# Minibinder substitutions against a four-helix bundle copper-binding protein

The target is a four-helix bundle copper-binding protein from Lewinellaceae.

Target sequence: MPAPITPAYTEYLVRCRACLGMCRHCLEETTPEEACHESLPDVILALEVATILIELRSEEAYDKLRSCAEACAFSATNWEEYAHPFTRQCASACRMVFDYWCANADTISTIC

Starting design, a 79-residue minibinder: MSEISKELESLYQEVVEAIKNDESKEKLKELYKKSSELKRKYIFESEGDGYMLLAVRARFAIINPKKREEFLKWVEENQ

Predicted structure:
């Protein structure tokens, strides 16, 4: 059995999974002609990578978590300009990923 | 530098240059699609780590021309 993921990384993972579900839902409910639709795949990929690396206990997870959190914050700021109901939900979920990262980055340097 | 790292760097440099040169949105989307397909293939490699945020920022710059100056400044400051 692989070692348990630390609580700090578990809390990040929970937020990433919630955000990922919201972003995938938004992608399903929007059309390719909408700017918000075009911006979702890259954030979805960032969240997927972060999630997978945590699940794999990868030593490279930390840097991907930083990049993912920054991608989430950047996307949230841009989506707030679009004023779509689904992107507001996505922005909120992405803000939660970023906020957790900012509050805990100094204490989550080791995954296990 | 690995083959993967060279391919990713070359494609994203091409995307950045196309944005800098104000290429058509259709051209930018095509180049970005190629870059994203390659990135998705290799994103879990350590060499792919540096392209996650770049990809997200490039996408928003392609979508919204008003974000391009900010994007190019970010690229310079992060390279």

Nothing here was measured in an assay: the structures and every effect on binding are model predictions.

## Mutant 1: D49R, R59L, I63E

The binder with D49R, R59L and I63E is predicted to be a far weaker hit than the running best, which at this point is the starting design. All three positions lie on helix 3. D49 forms a salt bridge with target K64, although target D63, also acidic, is close by. R59 pairs with target D42, and I63 rests against target A35, E38 and S39. The mutant has no reliable modelled pose, so its new contacts are unknown. A likely reason is charge: R49 would face K64 with the same sign, and E63 would do so with E38. The starting design is kept.

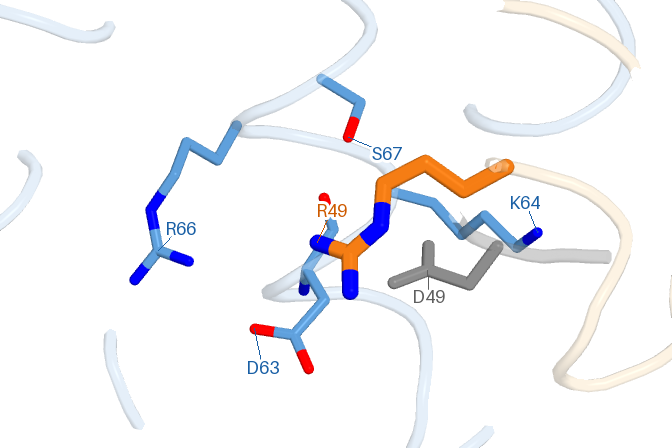
Close-up of D49R laid onto the earlier design's pose, with the old side chain in gray, the new one in orange and target residues D63, K64, R66 and S67 in blue. Each close-up shows one of several predicted models, with close polar atoms joined by dashes; some don't hold up in repeat predictions, and the text doesn't count them.

## Mutant 2: R40E, E70Y

If we introduce R40E and E70Y, what we should see, according to the model, is much looser binding. R40, on helix 2, lies along target L45; E70, on helix 4, only grazes target F74. The mutant's pose can't be trusted, so there are no new contacts to compare. Neither original contact looks large enough to account for so big a predicted loss, and the pair doesn't show which substitution matters. The running best is unchanged.

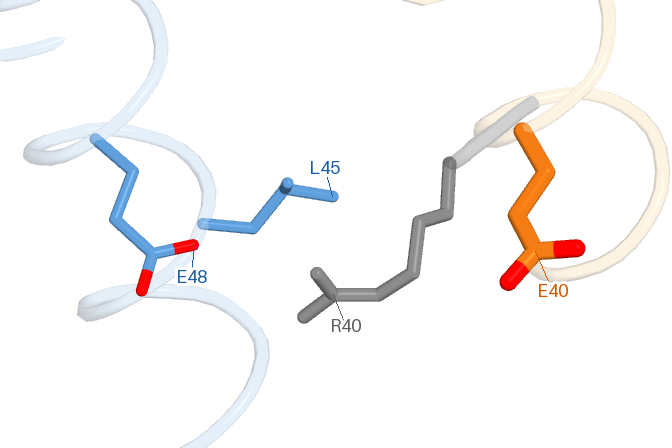
Close-up of R40E, with target residues L45 and E48 drawn.

## Mutant 3: F44M, M52V

Adding F44M and M52V to the binder should make binding much weaker, by prediction. F44 sits in the loop after helix 2, against target V49, I52 and L53. M52, on helix 3, covers target A46, V49, S67 and C68. Both replacements are still apolar, but no dependable pose comes with them. Size may be the issue: valine is shorter than methionine and would probably fill less of the space at position 52. The two effects can't be separated, and the starting design remains the running best.

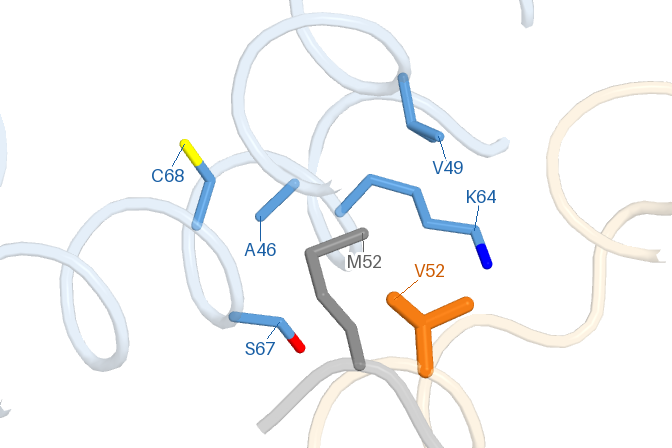
Close-up of M52V laid onto the earlier design's pose, with target residues A46, V49, K64, S67 and C68 drawn.

## Mutant 4: R40E, I63L

With R40E and I63L in place, the binder appears to match the running best in the model. E40 keeps only a faint touch on target L45. L63 still lies against target E38 and S39 but no longer against A35, while the backbone of D49 gains an H-bond to target S67. The even result is plausible because leucine is as greasy as isoleucine and similar in size. R40E also appeared in mutant 2, so it is not ruinous in every combination. Neither substitution is carried forward.

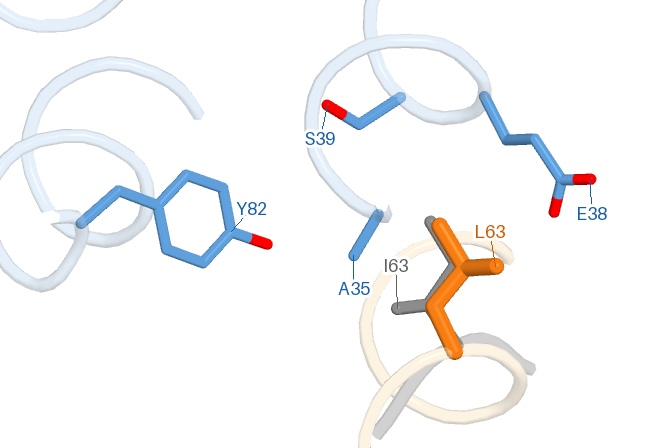
Close-up of I63L, with target residues A35, E38, S39 and Y82 drawn.

## Mutant 5: L53H, F60D

As far as binding the target goes, L53H with F60D is predicted to be strongly detrimental. Both residues are on helix 3. L53 fits against target E70 and A71, and F60 is surrounded by target S39, F74, S75, N78 and W79. The model gives no pose worth reading for the mutant. At position 60, a small charged aspartate probably cannot replace an aromatic ring next to F74 and W79. How much L53H adds is unknown. The starting design stays in place.

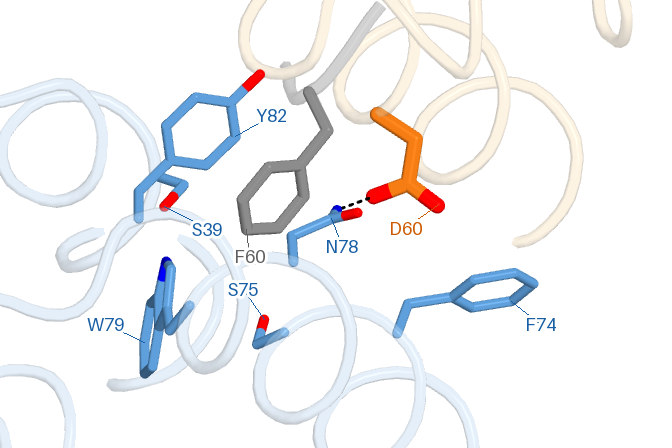
Close-up of F60D, with target residues S39, F74, S75, N78, W79 and Y82 drawn.

## Mutant 6: M52N, I63E

The binder with M52N and I63E is predicted to be a weaker hit than the running best. This time the pose is readable. N52 gives up the apolar contacts of M52 with target A46, V49 and C68 and makes an H-bond to S67 instead. E63 barely reaches target E38, having lost A35 and S39. Elsewhere, R59 switches its salt bridge from target D42 to E38, K29 loses its own with E38, and K67 gains an H-bond to N78. The new polar contacts apparently don't repay the lost apolar ones. Neither substitution is kept.

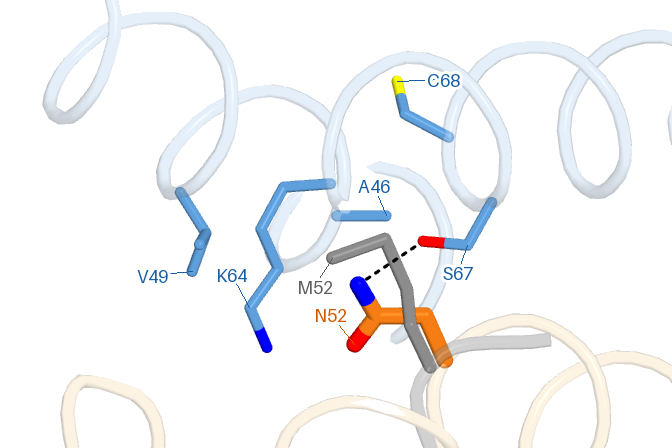
Close-up of M52N, with target residues A46, V49, K64, S67 and C68 drawn.

## Mutant 7: L53I, R57F

If we introduce L53I and R57F, what the model leads us to expect is much looser binding. L53 contacts target E70 and A71, and R57, one turn further along helix 3, lies over target F74. No usable pose emerges for the mutant. The old contacts don't explain the result: isoleucine is nearly the same size as leucine, and phenylalanine could in principle suit F74. Which substitution does the harm remains open, and the running best is unchanged.

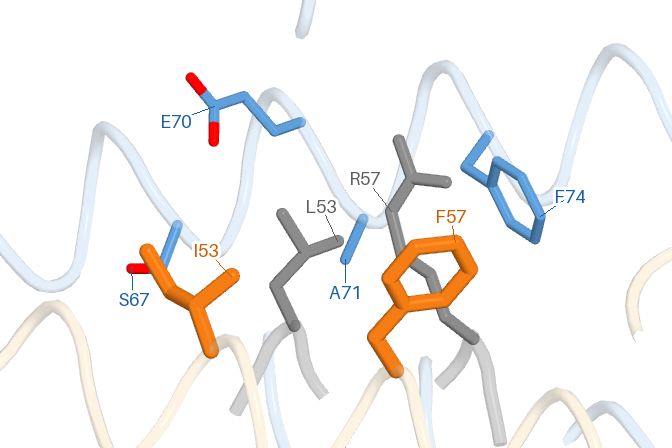
Close-up of L53I and R57F laid onto the earlier design's pose, with target residues S67, E70, A71 and F74 drawn.

## Mutant 8: R57W, F60D

Adding R57W and F60D to the binder should, on the model's estimate, make binding much weaker. R57 again starts over target F74, and F60 again starts among target S39, F74, S75, N78 and W79. The mutant's placement is too uncertain to interpret. As in mutant 5, putting a charge in place of the ring at position 60 is a reasonable suspect, but R57W changes at the same time and can't be cleared. The starting design is retained.

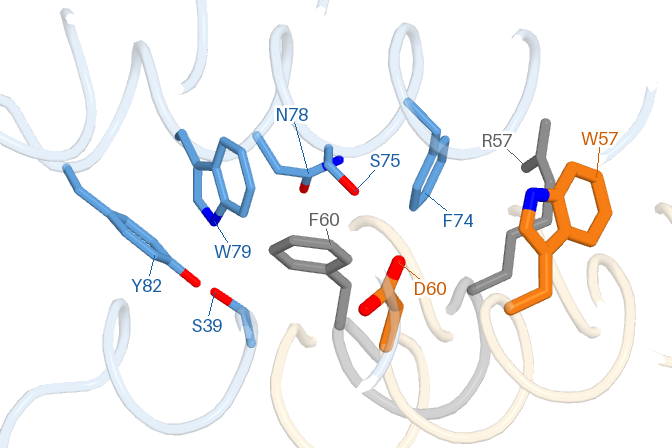
Close-up of F60D and R57W laid onto the earlier design's pose, with target residues S39, F74, S75, N78, W79 and Y82 drawn.

## Mutant 9: A55I, K67S

With A55I and K67S in place, the binder appears, in the model, to underperform the running best by a wide margin. A55, on helix 3, only brushes target D42. K67, on helix 4, forms a salt bridge with target E81. There is no credible pose for the mutant. Serine is uncharged and short, so it cannot keep that salt bridge, which may contribute to the loss. The bulkier isoleucine at 55 is an equally open possibility. Neither is carried forward.

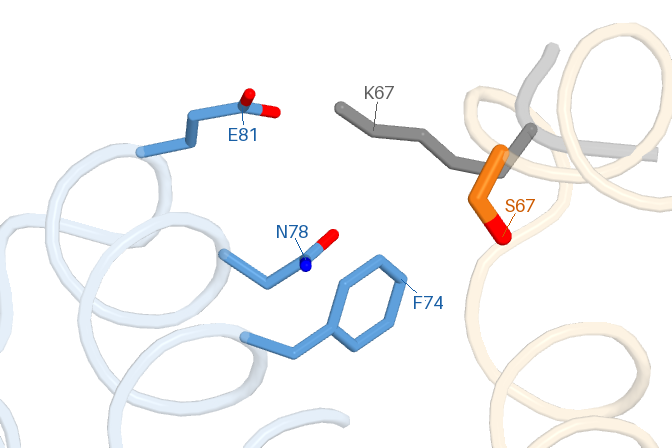
Close-up of K67S laid onto the earlier design's pose, with target residues F74, N78 and E81 drawn.

## Mutant 10: K39N, I43V

As far as binding the target goes, K39N with I43V is predicted to be beneficial. K39, on helix 2, has no steady target contact, and N39 only skims target D42 and L45. I43, in the following loop, touches target V49; V43 touches both L45 and V49 and keeps the backbone H-bond to K64. The backbones of E45 and D49 gain H-bonds to target K64 and S67. K29 loses its salt bridge with E38, and Y32 its contacts with D42. The added backbone bonds may outweigh these losses, though the pair leaves credit unassigned. Both substitutions are carried forward in a new running best.

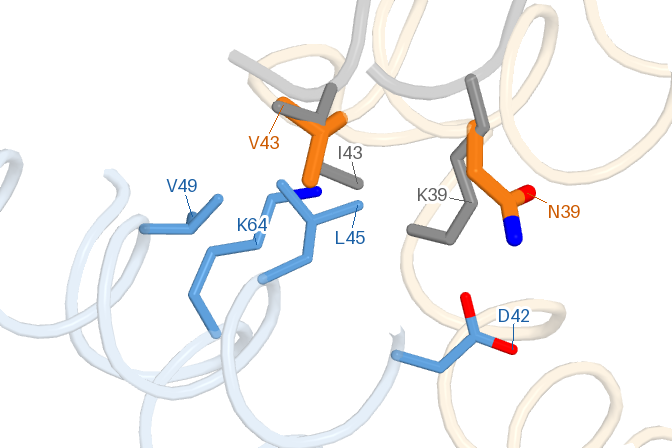
Close-up of I43V and K39N, with target residues D42, L45, V49 and K64 drawn.

## Mutant 11: Y32F, V56I

The binder with Y32F and V56I is predicted to be a weaker hit than the running best. On helix 2, residue 32 is only marginally in touch with target E38 both before and after. On helix 3, V56 contacts target D42, V43 and A71; I56 keeps D42 and A71 and exchanges V43 for F74. The D49 bond to target S67 passes from backbone to side chain, and M52 loses S67. These shifts are small and don't clearly explain the loss. The running best from mutant 10 stands.

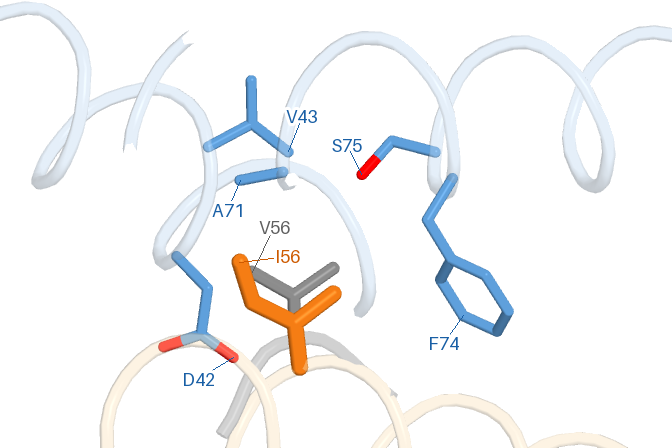
Close-up of V56I, with target residues D42, V43, A71, F74 and S75 drawn.

## Mutant 12: M52F, L54K, N64D

If we introduce M52F, L54K and N64D, what we should see, by prediction, is tighter binding. M52 lies against target A46 and S67, and F52 against D42 and A46. Position 54, also on helix 3, has no steady target contact with either residue. N64, in the loop before helix 4, has none either, but D64 makes an H-bond to target Y82. V56 moves from target V43 and A71 to F74, and the D49 backbone bond to S67 disappears. The new bond to Y82 is a plausible help, but the three effects are not isolated. All three join the running best.

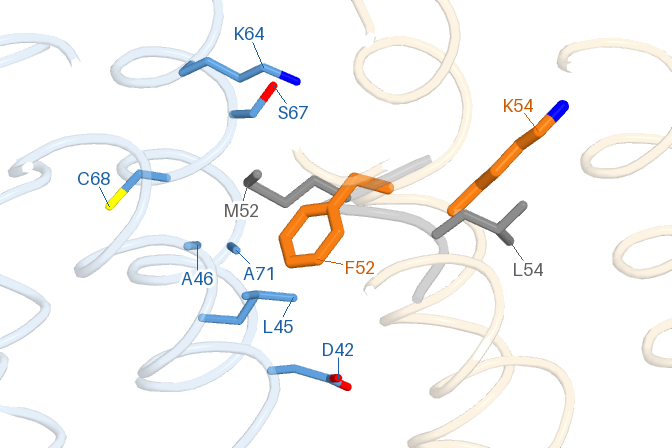
Close-up of M52F and L54K, with target residues D42, L45, A46, K64, S67, C68 and A71 drawn.

## Mutant 13: L38A, L53P

Adding L38A and L53P to the binder should make binding much weaker, the model suggests. L38, on helix 2, has no steady contact with the target; L53 again covers target E70 and A71. The mutant can't be posed with confidence. Proline generally disrupts helices, so L53P may disturb helix 3 itself as well as the contact. L38A could also contribute, and the running best is unchanged.

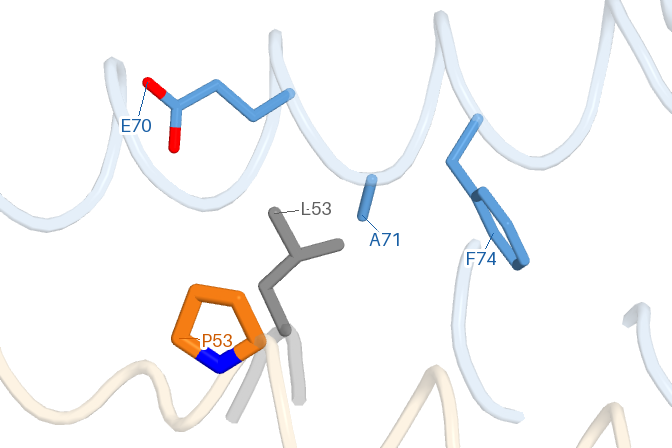
Close-up of L53P laid onto the earlier design's pose, with target residues E70, A71 and F74 drawn.

## Mutant 14: F52A, L53Y, I63V

With F52A, L53Y and I63V in place, the binder is predicted to underperform the running best badly. All three are on helix 3: F52 against target D42 and A46, L53 against E70 and A71, I63 against A35, E38 and S39. No firm pose is available afterwards. Alanine and valine are smaller than the residues they replace, so lost apolar surface is a fair guess, but the blame can't be divided. None is kept.

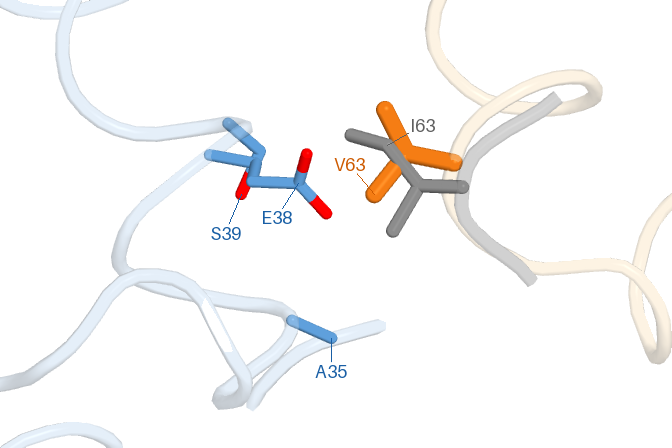
Close-up of I63V laid onto the earlier design's pose, with target residues A35, E38 and S39 drawn.

## Mutant 15: E45I, F60M, I63A

As far as binding the target goes, E45I, F60M and I63A together are predicted to be strongly detrimental. In the loop, residue 45 keeps its backbone H-bond to target K64. M60 holds on to target S39, F74 and N78 but loses W79 and Y82. A63 loses S39 and only faintly meets A35 and E38. Reduced apolar contact at 60 and 63 is the likeliest reason, though E45I is not excluded. The running best stays as it was.

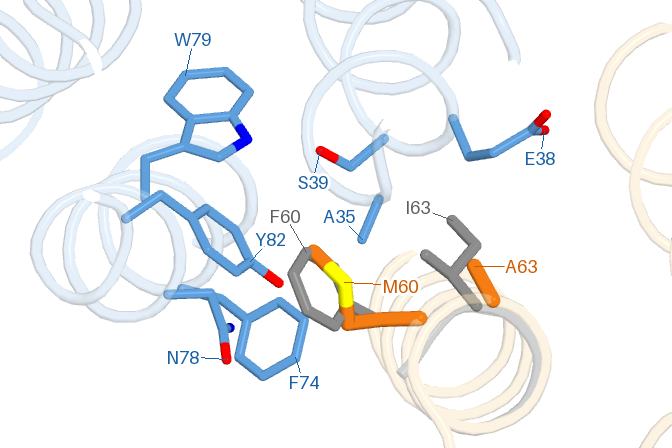
Close-up of F60M and I63A, with target residues A35, E38, S39, F74, N78, W79 and Y82 drawn.

## Mutant 16: E45A, F60W, D64E

The binder with E45A, F60W and D64E is predicted to be a weaker hit than the running best. A45 keeps the backbone H-bond to target K64, and E64 keeps the H-bond to Y82. W60 retains target S39, F74, N78 and W79, gains A35 and loses Y82, while the neighboring I63 loses S39. Tryptophan's extra bulk may crowd this corner, but the contacts alone don't settle it. None of the three is carried forward.

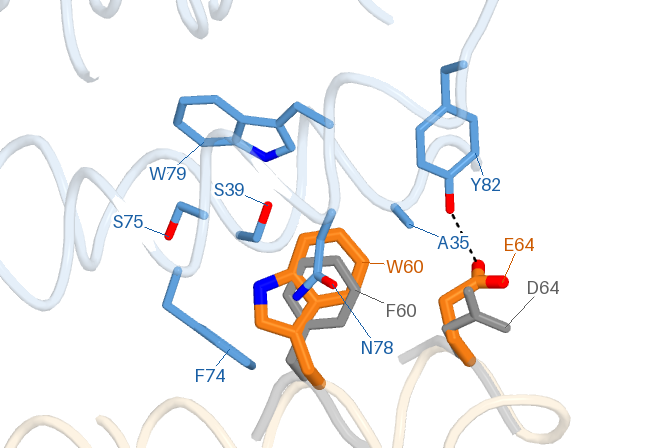
Close-up of F60W and D64E, with target residues A35, S39, F74, S75, N78, W79 and Y82 drawn.

## Mutant 17: V43M, F44W, R57D

If we introduce V43M, F44W and R57D, what the model predicts is much looser binding. V43 touches target L45 and V49 and H-bonds to K64 through its backbone; F44 fills in against V49, I52 and L53; R57 lies over F74. The new arrangement is unresolved. Both loop replacements are larger, so a poorer fit there is possible, but R57D also reverses a charge. The running best holds.

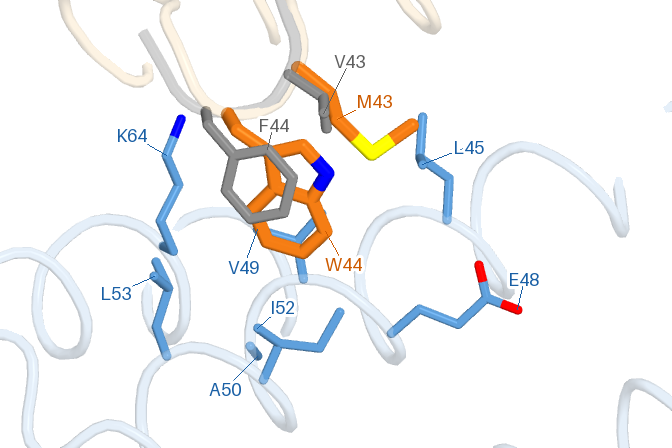
Close-up of F44W and V43M laid onto the earlier design's pose, with target residues L45, E48, V49, A50, I52, L53 and K64 drawn.

## Mutant 18: E45I, F52R, K67F

Adding E45I, F52R and K67F to the binder should, by prediction, make binding much weaker. E45 offers its backbone H-bond to target K64, F52 lies against D42 and A46, and K67 has both an H-bond to N78 and a salt bridge with E81. What replaces these contacts is unclear, as the pose is unreliable. Phenylalanine has no charge to offer E81, which is one probable cost among three changes. The running best is retained.

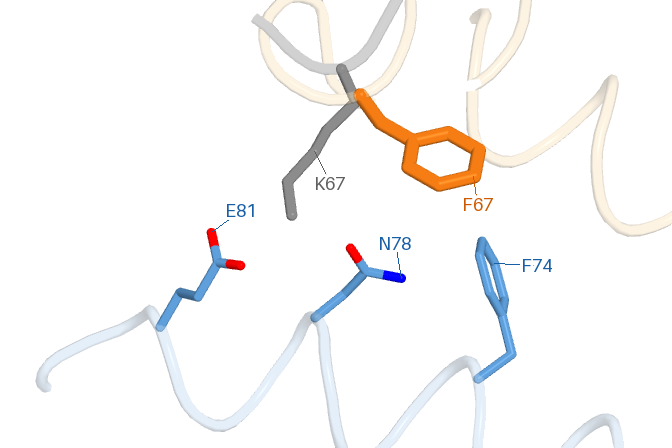
Close-up of K67F laid onto the earlier design's pose, with target residues F74, N78 and E81 drawn.

## Mutant 19: K33E, A55G

With K33E and A55G in place, the binder appears to outbind the running best in the model. K33 is on helix 2 and A55 on helix 3, and neither position has a steady target contact before or after. The interface therefore gives no explanation for the predicted gain, nor does it show which substitution brings it. Both are carried forward.

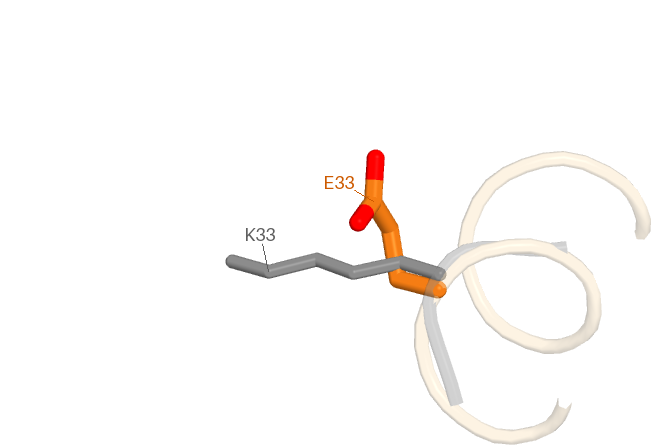
Close-up of K33E, with no target residue close enough to be drawn.

## The overall best design

Mutant 19 is the best design overall, and its predicted improvement over the start is large. It carries K33E, K39N, I43V, M52F, L54K, A55G and N64D.

Final sequence: MSEISKELESLYQEVVEAIKNDESKEKLKELYEKSSELNRKYVFESEGDGYFLKGVRARFAIIDPKKREEFLKWVEENQ

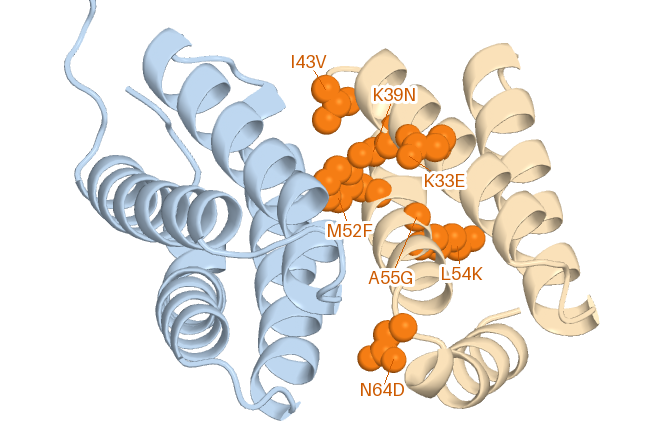
The whole final complex, with the target in pale blue, the binder in pale orange and the side chains that differ from the start as orange spheres.

## What this target wants from a binder

The predictions favor an apolar face on helix 3, flanked by a few well-placed charges. Position 60 does best as phenylalanine, among target S39, F74, N78, W79 and Y82; aspartate, methionine and tryptophan all came with losses, always in company. Position 63 favors a full-sized aliphatic chain near A35, E38 and S39. Leucine held even alongside R40E, while glutamate, alanine and valine appeared only in weaker mutants.

Position 52 favors a large apolar residue near A46. Phenylalanine arrived with a gain; valine, asparagine, alanine and arginine came with losses. Leucine at 53 is best left alone, since histidine, isoleucine, proline and tyrosine all sat in much weaker mutants. In the loop, valine at 43 and phenylalanine at 44 suit the patch formed by L45, V49, I52 and L53, and the backbones of 43 and 45 both bond to K64.

Among the charges, K67 facing E81 looks worth keeping, as does R57 over F74, though every replacement there was tested with others. D49 facing K64 and R59 facing D42 were changed only once, together, so their value is less certain. An acid at 64 can bond to Y82.

The things to avoid are charges at 52, 60 or 63 and shortened side chains across the apolar face. Positions 33, 39, 54 and 55 make little or no contact, yet changes there accompanied predicted gains, for reasons the contacts don't reveal.